The target was an AsnC family transcriptional regulator from a Chloroflexota bacterium, or possibly one domain of it. Its binding site ran across a helix, the loop that follows it and a neighboring strand.

Target sequence: MRGYVLVGTDVGAARGVTKGLERIETEHCKILSVDTVTGQYDVIVQLEAASLDELGRAITEDVATINGVVSTLTCLVVNLS

The starting design was a helical minibinder of 68 residues: SELERLIEGLMDNYTKFARRRARSGETRRRIDELARDAATAAYENARSAAEVFAYFDERFTLIRRLLQ

Predicted complex (target, then binder):
């Protein structure tokens, strides 16, 4: 199961949050990519997990807890073909 | 159901997060209330995992502000 989390950060925190996300070591997910972006959000992280429950654990325990993270928007990858 | 399990897991994780990070019992209580409110809204209205996450993501910004 794969998802993107759009991450809002404190002013000036985007670099630190990006590096924190890149360094995640957890049994709940694999970090596929971390990108610092322009726009309404500051960082986008792509995650892969074995289940929806493990994805939720990774987001709440490992992503949302990083210093400087102030908002999240979770987007699940779907197949519409 | 899988959606019900997701709701309970997210609520439990935010409750554990509050216990580890809140500086006062009042802040912990307020975060617990926000997590419960998200779970209630998701139980009543969510038809997909995306909607479940939306109800919790909406409250997360206030949770982070309470922990600053």

The binder's helix 1 lay along the target's helix, from L52 to E61, and reached T65 in the loop. Helix 3 touched the same helix and loop and covered the target's strand from V70 to L76. All structures and outcomes here were computed, so they are predictions of binding and were not measured. Each mutant was made from the running best, which was replaced only when a mutant improved on it.

The first mutant was F60W, in helix 3, where the phenylalanine rested against the target's A64, V69, V70, S71 and T72. It was predicted to destabilize the complex. The mutant could not be placed reliably on the target, perhaps because the larger ring did not fit where loop meets strand.

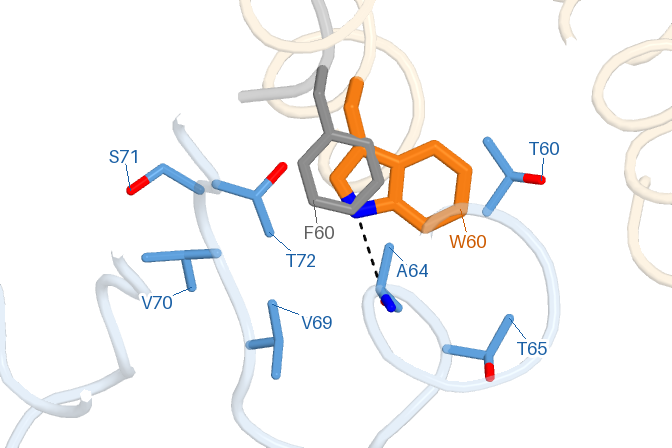
F60W beside target A64 and V69 to T72, with the old side chain in gray, the new one in orange and target residues in blue. Dashes in these pictures mark polar contacts in a single prediction; the description keeps to bonds found in a majority of the models.

L10M/R64Y changed a helix 1 leucine that touched target G56 and a helix 3 arginine that hydrogen-bonded to the backbone of target V69 and leaned on V70. The pair was predicted to destabilize the complex, and its binding geometry was uncertain. Tyrosine may have been unable to mimic arginine's flexible reach to the backbone, but either mutation could have been responsible.

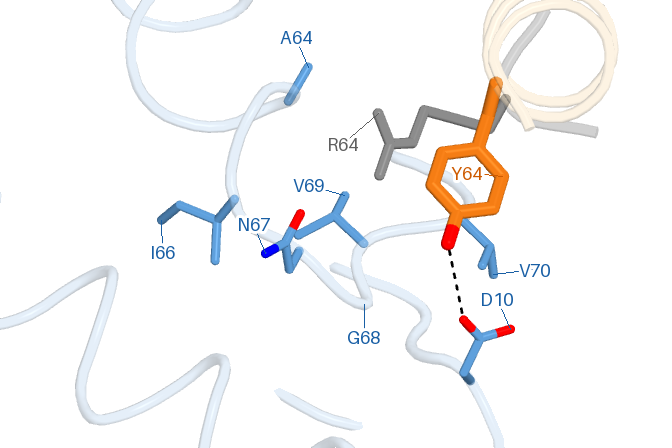
R64Y near target I66, V69 and V70.

F53L/D57L altered the middle of helix 3. F53 had contacted target G56, I59, T74 and L76, while D57 lay against target T72 and L73 and hydrogen-bonded to T72 and to both the side chain and backbone of T74. The prediction was a strongly destabilized complex, with no dependable placement. Leucine cannot make aspartate's hydrogen bonds and covers less surface than phenylalanine, so both losses may have counted.

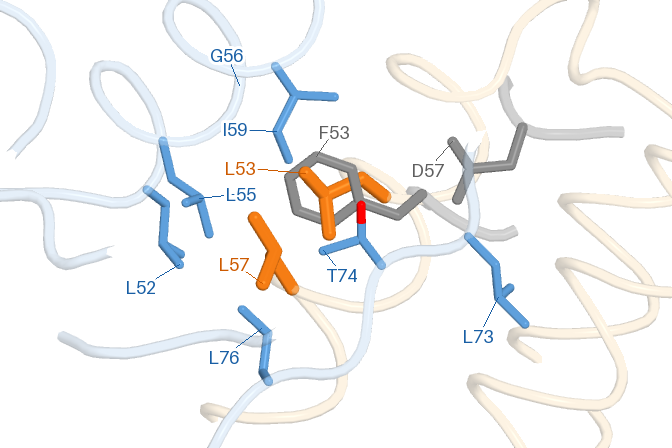
F53L/D57L with target G56, I59, L73, T74 and L76.

In E8R/F17N, both in helix 1, the glutamate had no lasting target contact and the phenylalanine touched target T65. This mutant was predicted to stabilize the complex and became the running best. N17 hydrogen-bonded to the backbone of target T60, and binder R21 now met target T65. Binder R64 traded its packing on target V70 for a hydrogen bond to the I66 backbone. A small amide plausibly suited the exposed backbone, though E8R may also have contributed.

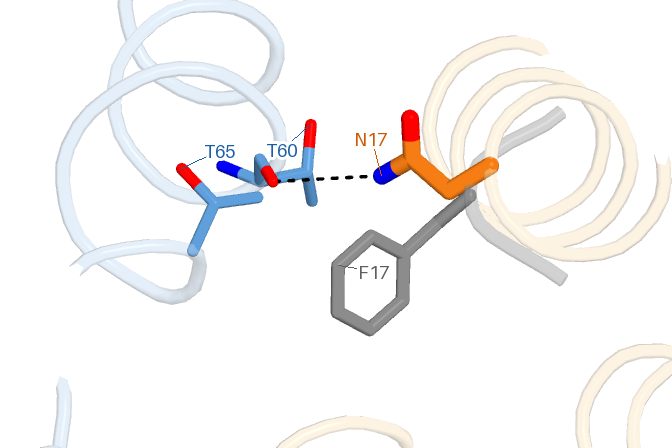
F17N beside target T60 and T65.

N13L/A49V replaced a helix 1 asparagine that hydrogen-bonded to target T60 and a helix 3 alanine that sat against target L52. Together they were predicted to destabilize the complex severely, leaving no trustworthy view of the contacts. The lost hydrogen bond or crowding by the branched valine could explain it.

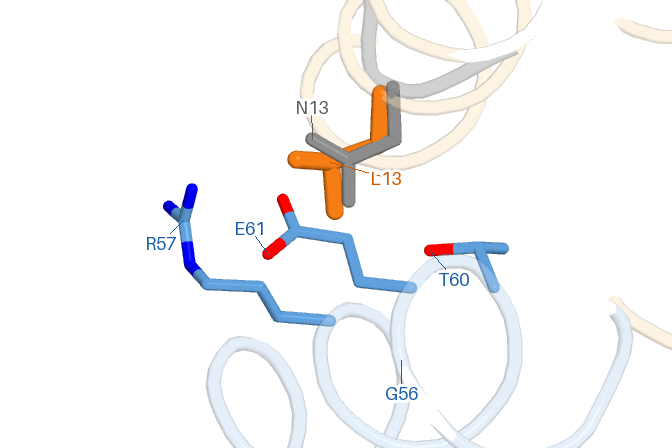
N13L, overlaid on the earlier design's pose, with target G56, R57, T60 and E61.

F60W was then tried on the new running best, where F60 still touched target A64 and V69 to T72. A large destabilization was predicted, and no reliable arrangement emerged. The changes in helix 1 had apparently done nothing to make room for tryptophan.

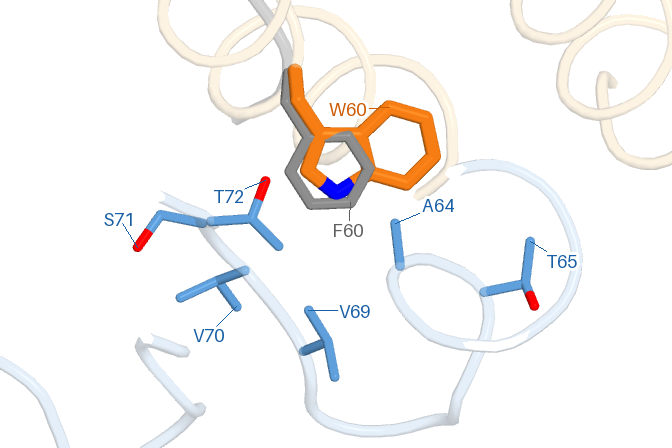
F60W among target A64, T65 and V69 to T72.

One position along helix 3, T61I replaced a threonine that hydrogen-bonded to the backbone of target V70. It was predicted to destabilize the complex greatly, and the binder's position became uncertain. Isoleucine keeps threonine's branching but is larger and has no hydroxyl, which may be a poor match for a polar strand backbone.

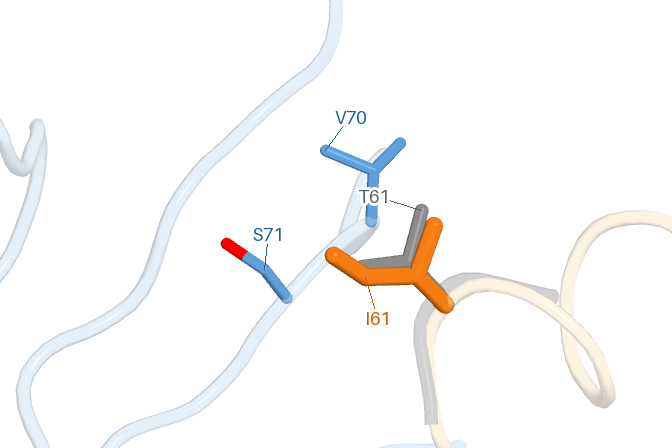
T61I next to target V70 and S71.

F53Y/R64T changed the ring lying between the target's helix and strand, along with the arginine bonded to the backbones of target I66 and V69. The complex was predicted to be much less stable, with no clear binding mode. Burying a tyrosine hydroxyl could be costly, and threonine was probably too short to reach the loop, but the two effects could not be separated.

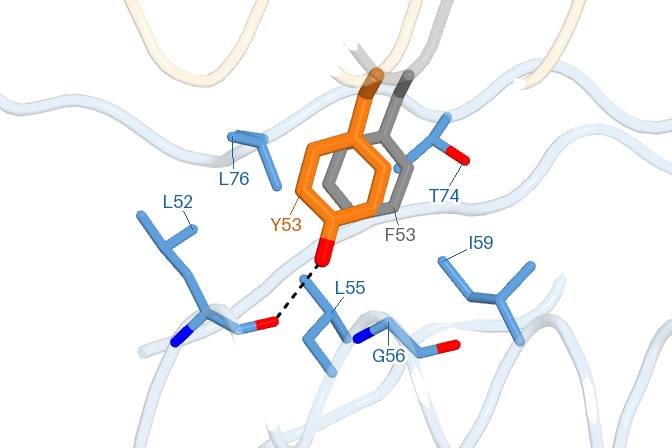
F53Y with target L55, G56, I59, T74 and L76.

G9R added a long side chain in helix 1, where glycine had made no consistent contact. It was predicted to stabilize the complex and was carried forward. R9 formed a salt bridge with target D53 and lay against target R57, despite their like charges. Binder N13 also gained a hydrogen bond to target E61, and binder R64 again touched target V70. The salt bridge and added packing probably outweighed the repulsion, and replacing glycine may have steadied the helix.

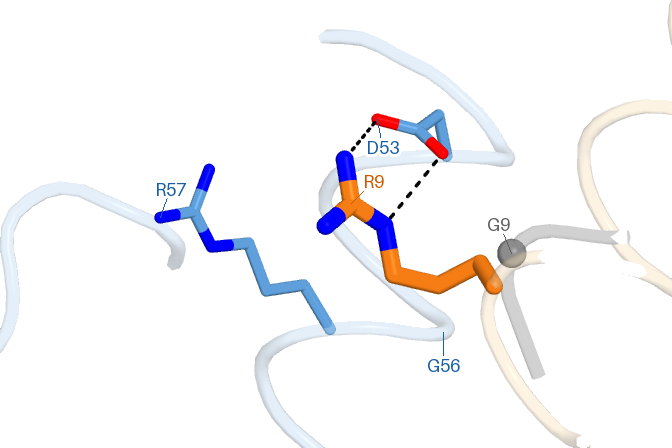
G9R beside target D53, G56 and R57.

N13D put a charge on the binder residue that touched and hydrogen-bonded to both target T60 and E61. The mutation was predicted to destabilize the complex. D13 kept its hold on T60 but lost the bond to E61, most likely because aspartate lacks the amide's hydrogen donor and repels a nearby glutamate.

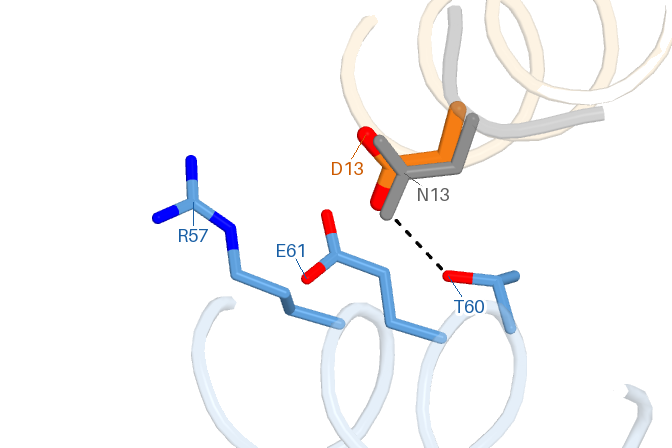
N13D with target R57, T60 and E61.

A50W enlarged a helix 3 alanine that only grazed target L76. The predicted effect was destabilizing. Tryptophan made hardly any contact with L76 either, and binder R64 slipped off target V70. The extra bulk seemed to buy nothing, although the contacts did not clearly explain the loss.

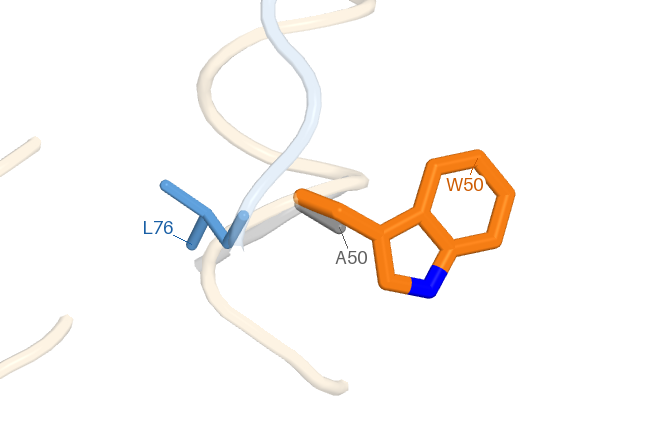
A50W near target L76.

T61L returned to the threonine bonded to the backbone of target V70. It was predicted to destabilize the complex sharply. Leucine rested on V70 without the hydrogen bond. Taken with T61I, this suggested that larger, nonpolar side chains were unwelcome here.

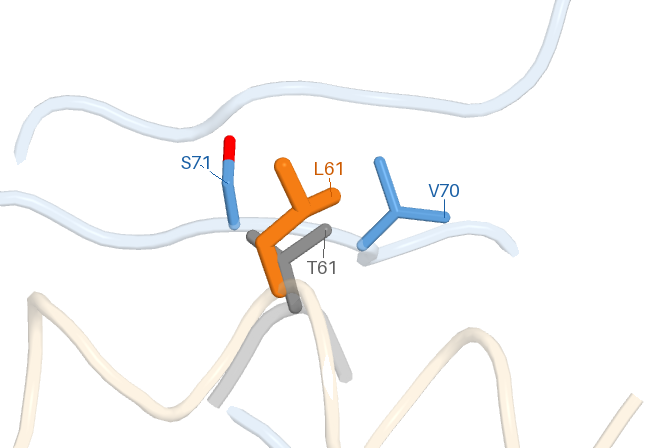
T61L beside target V70 and S71.

A35L lay in helix 2, where the alanine had no regular contact with the target. Predicted to stabilize the complex, it joined the running best. Leucine also stayed clear of the target, but binder R9 gained packing on target G56 and binder Y14 on target A64. Binder N13 stopped packing on target E61, and binder T61 lost its bond to target V70, so that bond alone probably did not explain the T61 mutants. Leucine may have acted indirectly, by adjusting how the binder's helices fitted together.

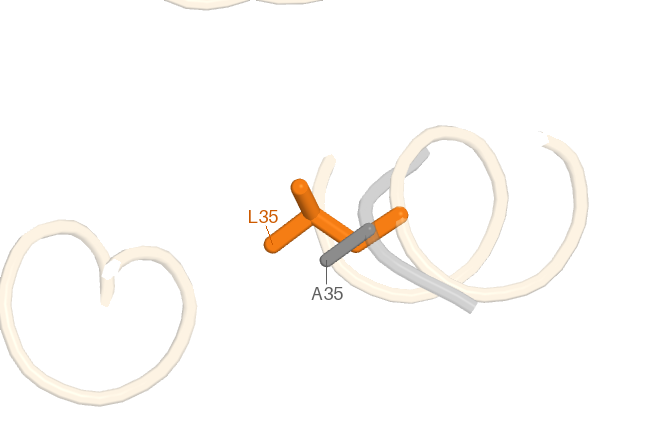
A35L, with no target residue close enough to draw.

F53Q put a polar side chain in place of the ring that now contacted target L55, G56, I59, T74 and L76. This single change was predicted to destabilize the complex heavily, and no convincing placement was found. The mostly nonpolar patch appeared to need a hydrophobic partner.

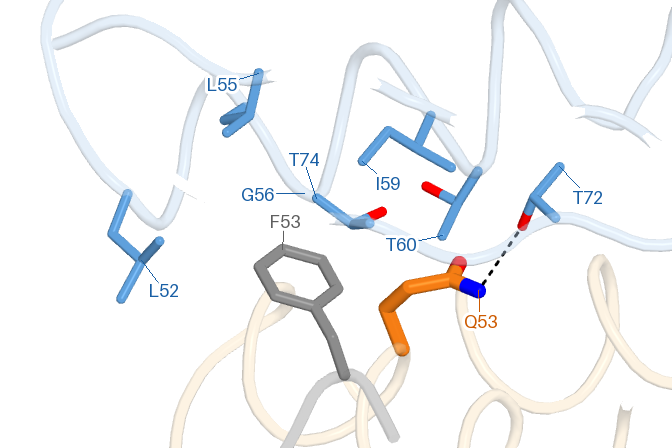
F53Q among target L55, G56, I59 and T74.

F60W was next made in the design carrying L35, with F60 still seated on target A64 and V69 to T72. It was predicted to destabilize the complex strongly. W60 touched A64 and hydrogen-bonded to its backbone but gave up V69 through T72. Binder N17 and T61 picked up contacts with target T65 and S71, respectively, while binder R9 left target G56. The larger ring seemed unable to sit against the strand, and a new hydrogen bond did not compensate.

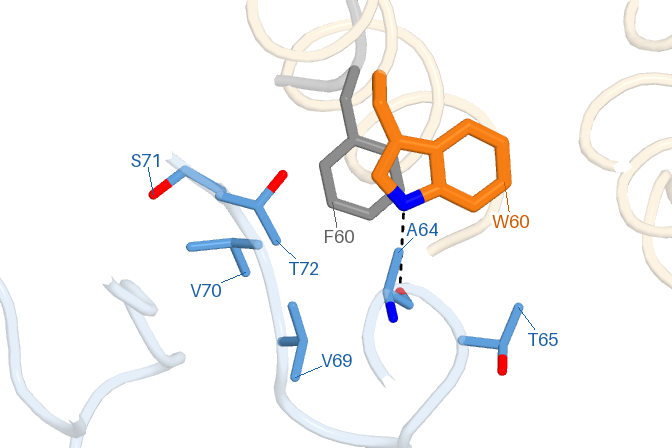
F60W with target A64, T65, V69, V70, S71 and T72.

R9N/N17I replaced the arginine that paired with target D53 and covered G56 and R57, plus the asparagine bonded to the backbone of target T60. The combination was predicted to destabilize the complex. N9 made only a hydrogen bond to D53, and I17 touched target T65. Binder T61 and R64 regained bonds to the target backbone, but binder N13, Y14 and F53 each lost an interaction. The weaker polar pairing along helix 1 was a likely cause, with neither mutation tested alone.

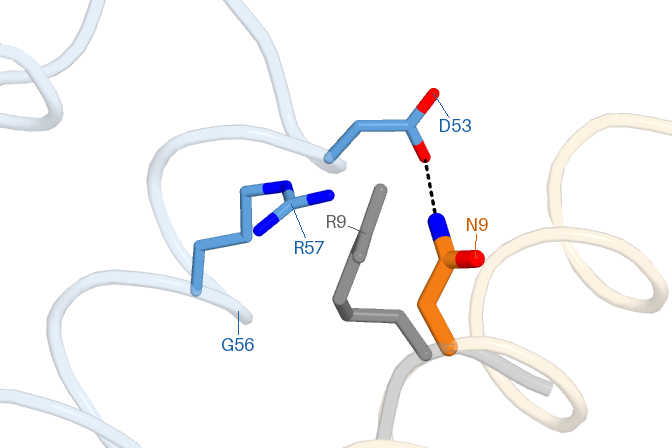
R9N beside target D53, G56 and R57.

A18G/E44R changed residues in helices 1 and 2, neither of which had a persistent target contact. The pair was predicted to stabilize the complex and was kept. The new residues did not engage the target either, so the contacts offered no explanation.

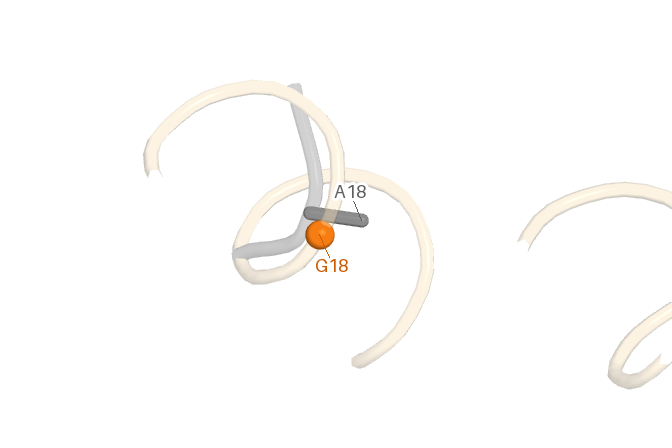
A18G, with no target residue near enough to show.

That mutant was the overall best. It carried E8R/G9R/F17N/A18G/A35L/E44R and was predicted to form a far more stable complex than the starting design, with a confidently modelled interface.

Final sequence: SELERLIRRLMDNYTKNGRRRARSGETRRRIDELLRDAATAAYRNARSAAEVFAYFDERFTLIRRLLQ

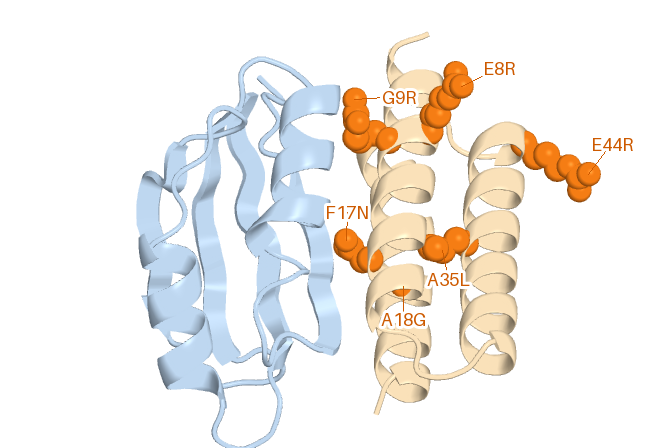
The whole final complex, with the target in pale blue, the binder in pale orange and side chains that differ from the start as orange spheres.

For this target, the predictions favored a helix 3 built around two phenylalanines: F53 on the nonpolar patch between the target's helix and strand, and F60 where its loop meets the strand. Polar binder residues accompanied them, with D57 bonding to target T72 and T74, a small threonine at 61, and R64 reaching the loop backbone, although D57 and R64 were never changed alone. Along helix 1, the predictions favored an arginine at 9 to pair with target D53 and a neutral amide at 13 for target T60 and E61. Less certainly, they favored an asparagine at 17 for the target T60 backbone. Away from the interface, leucine at binder position 35 was also preferred. They argued against tryptophan at binder positions 50 and 60, glutamine at 53, a negative charge at 13, and larger hydrophobic side chains at 61.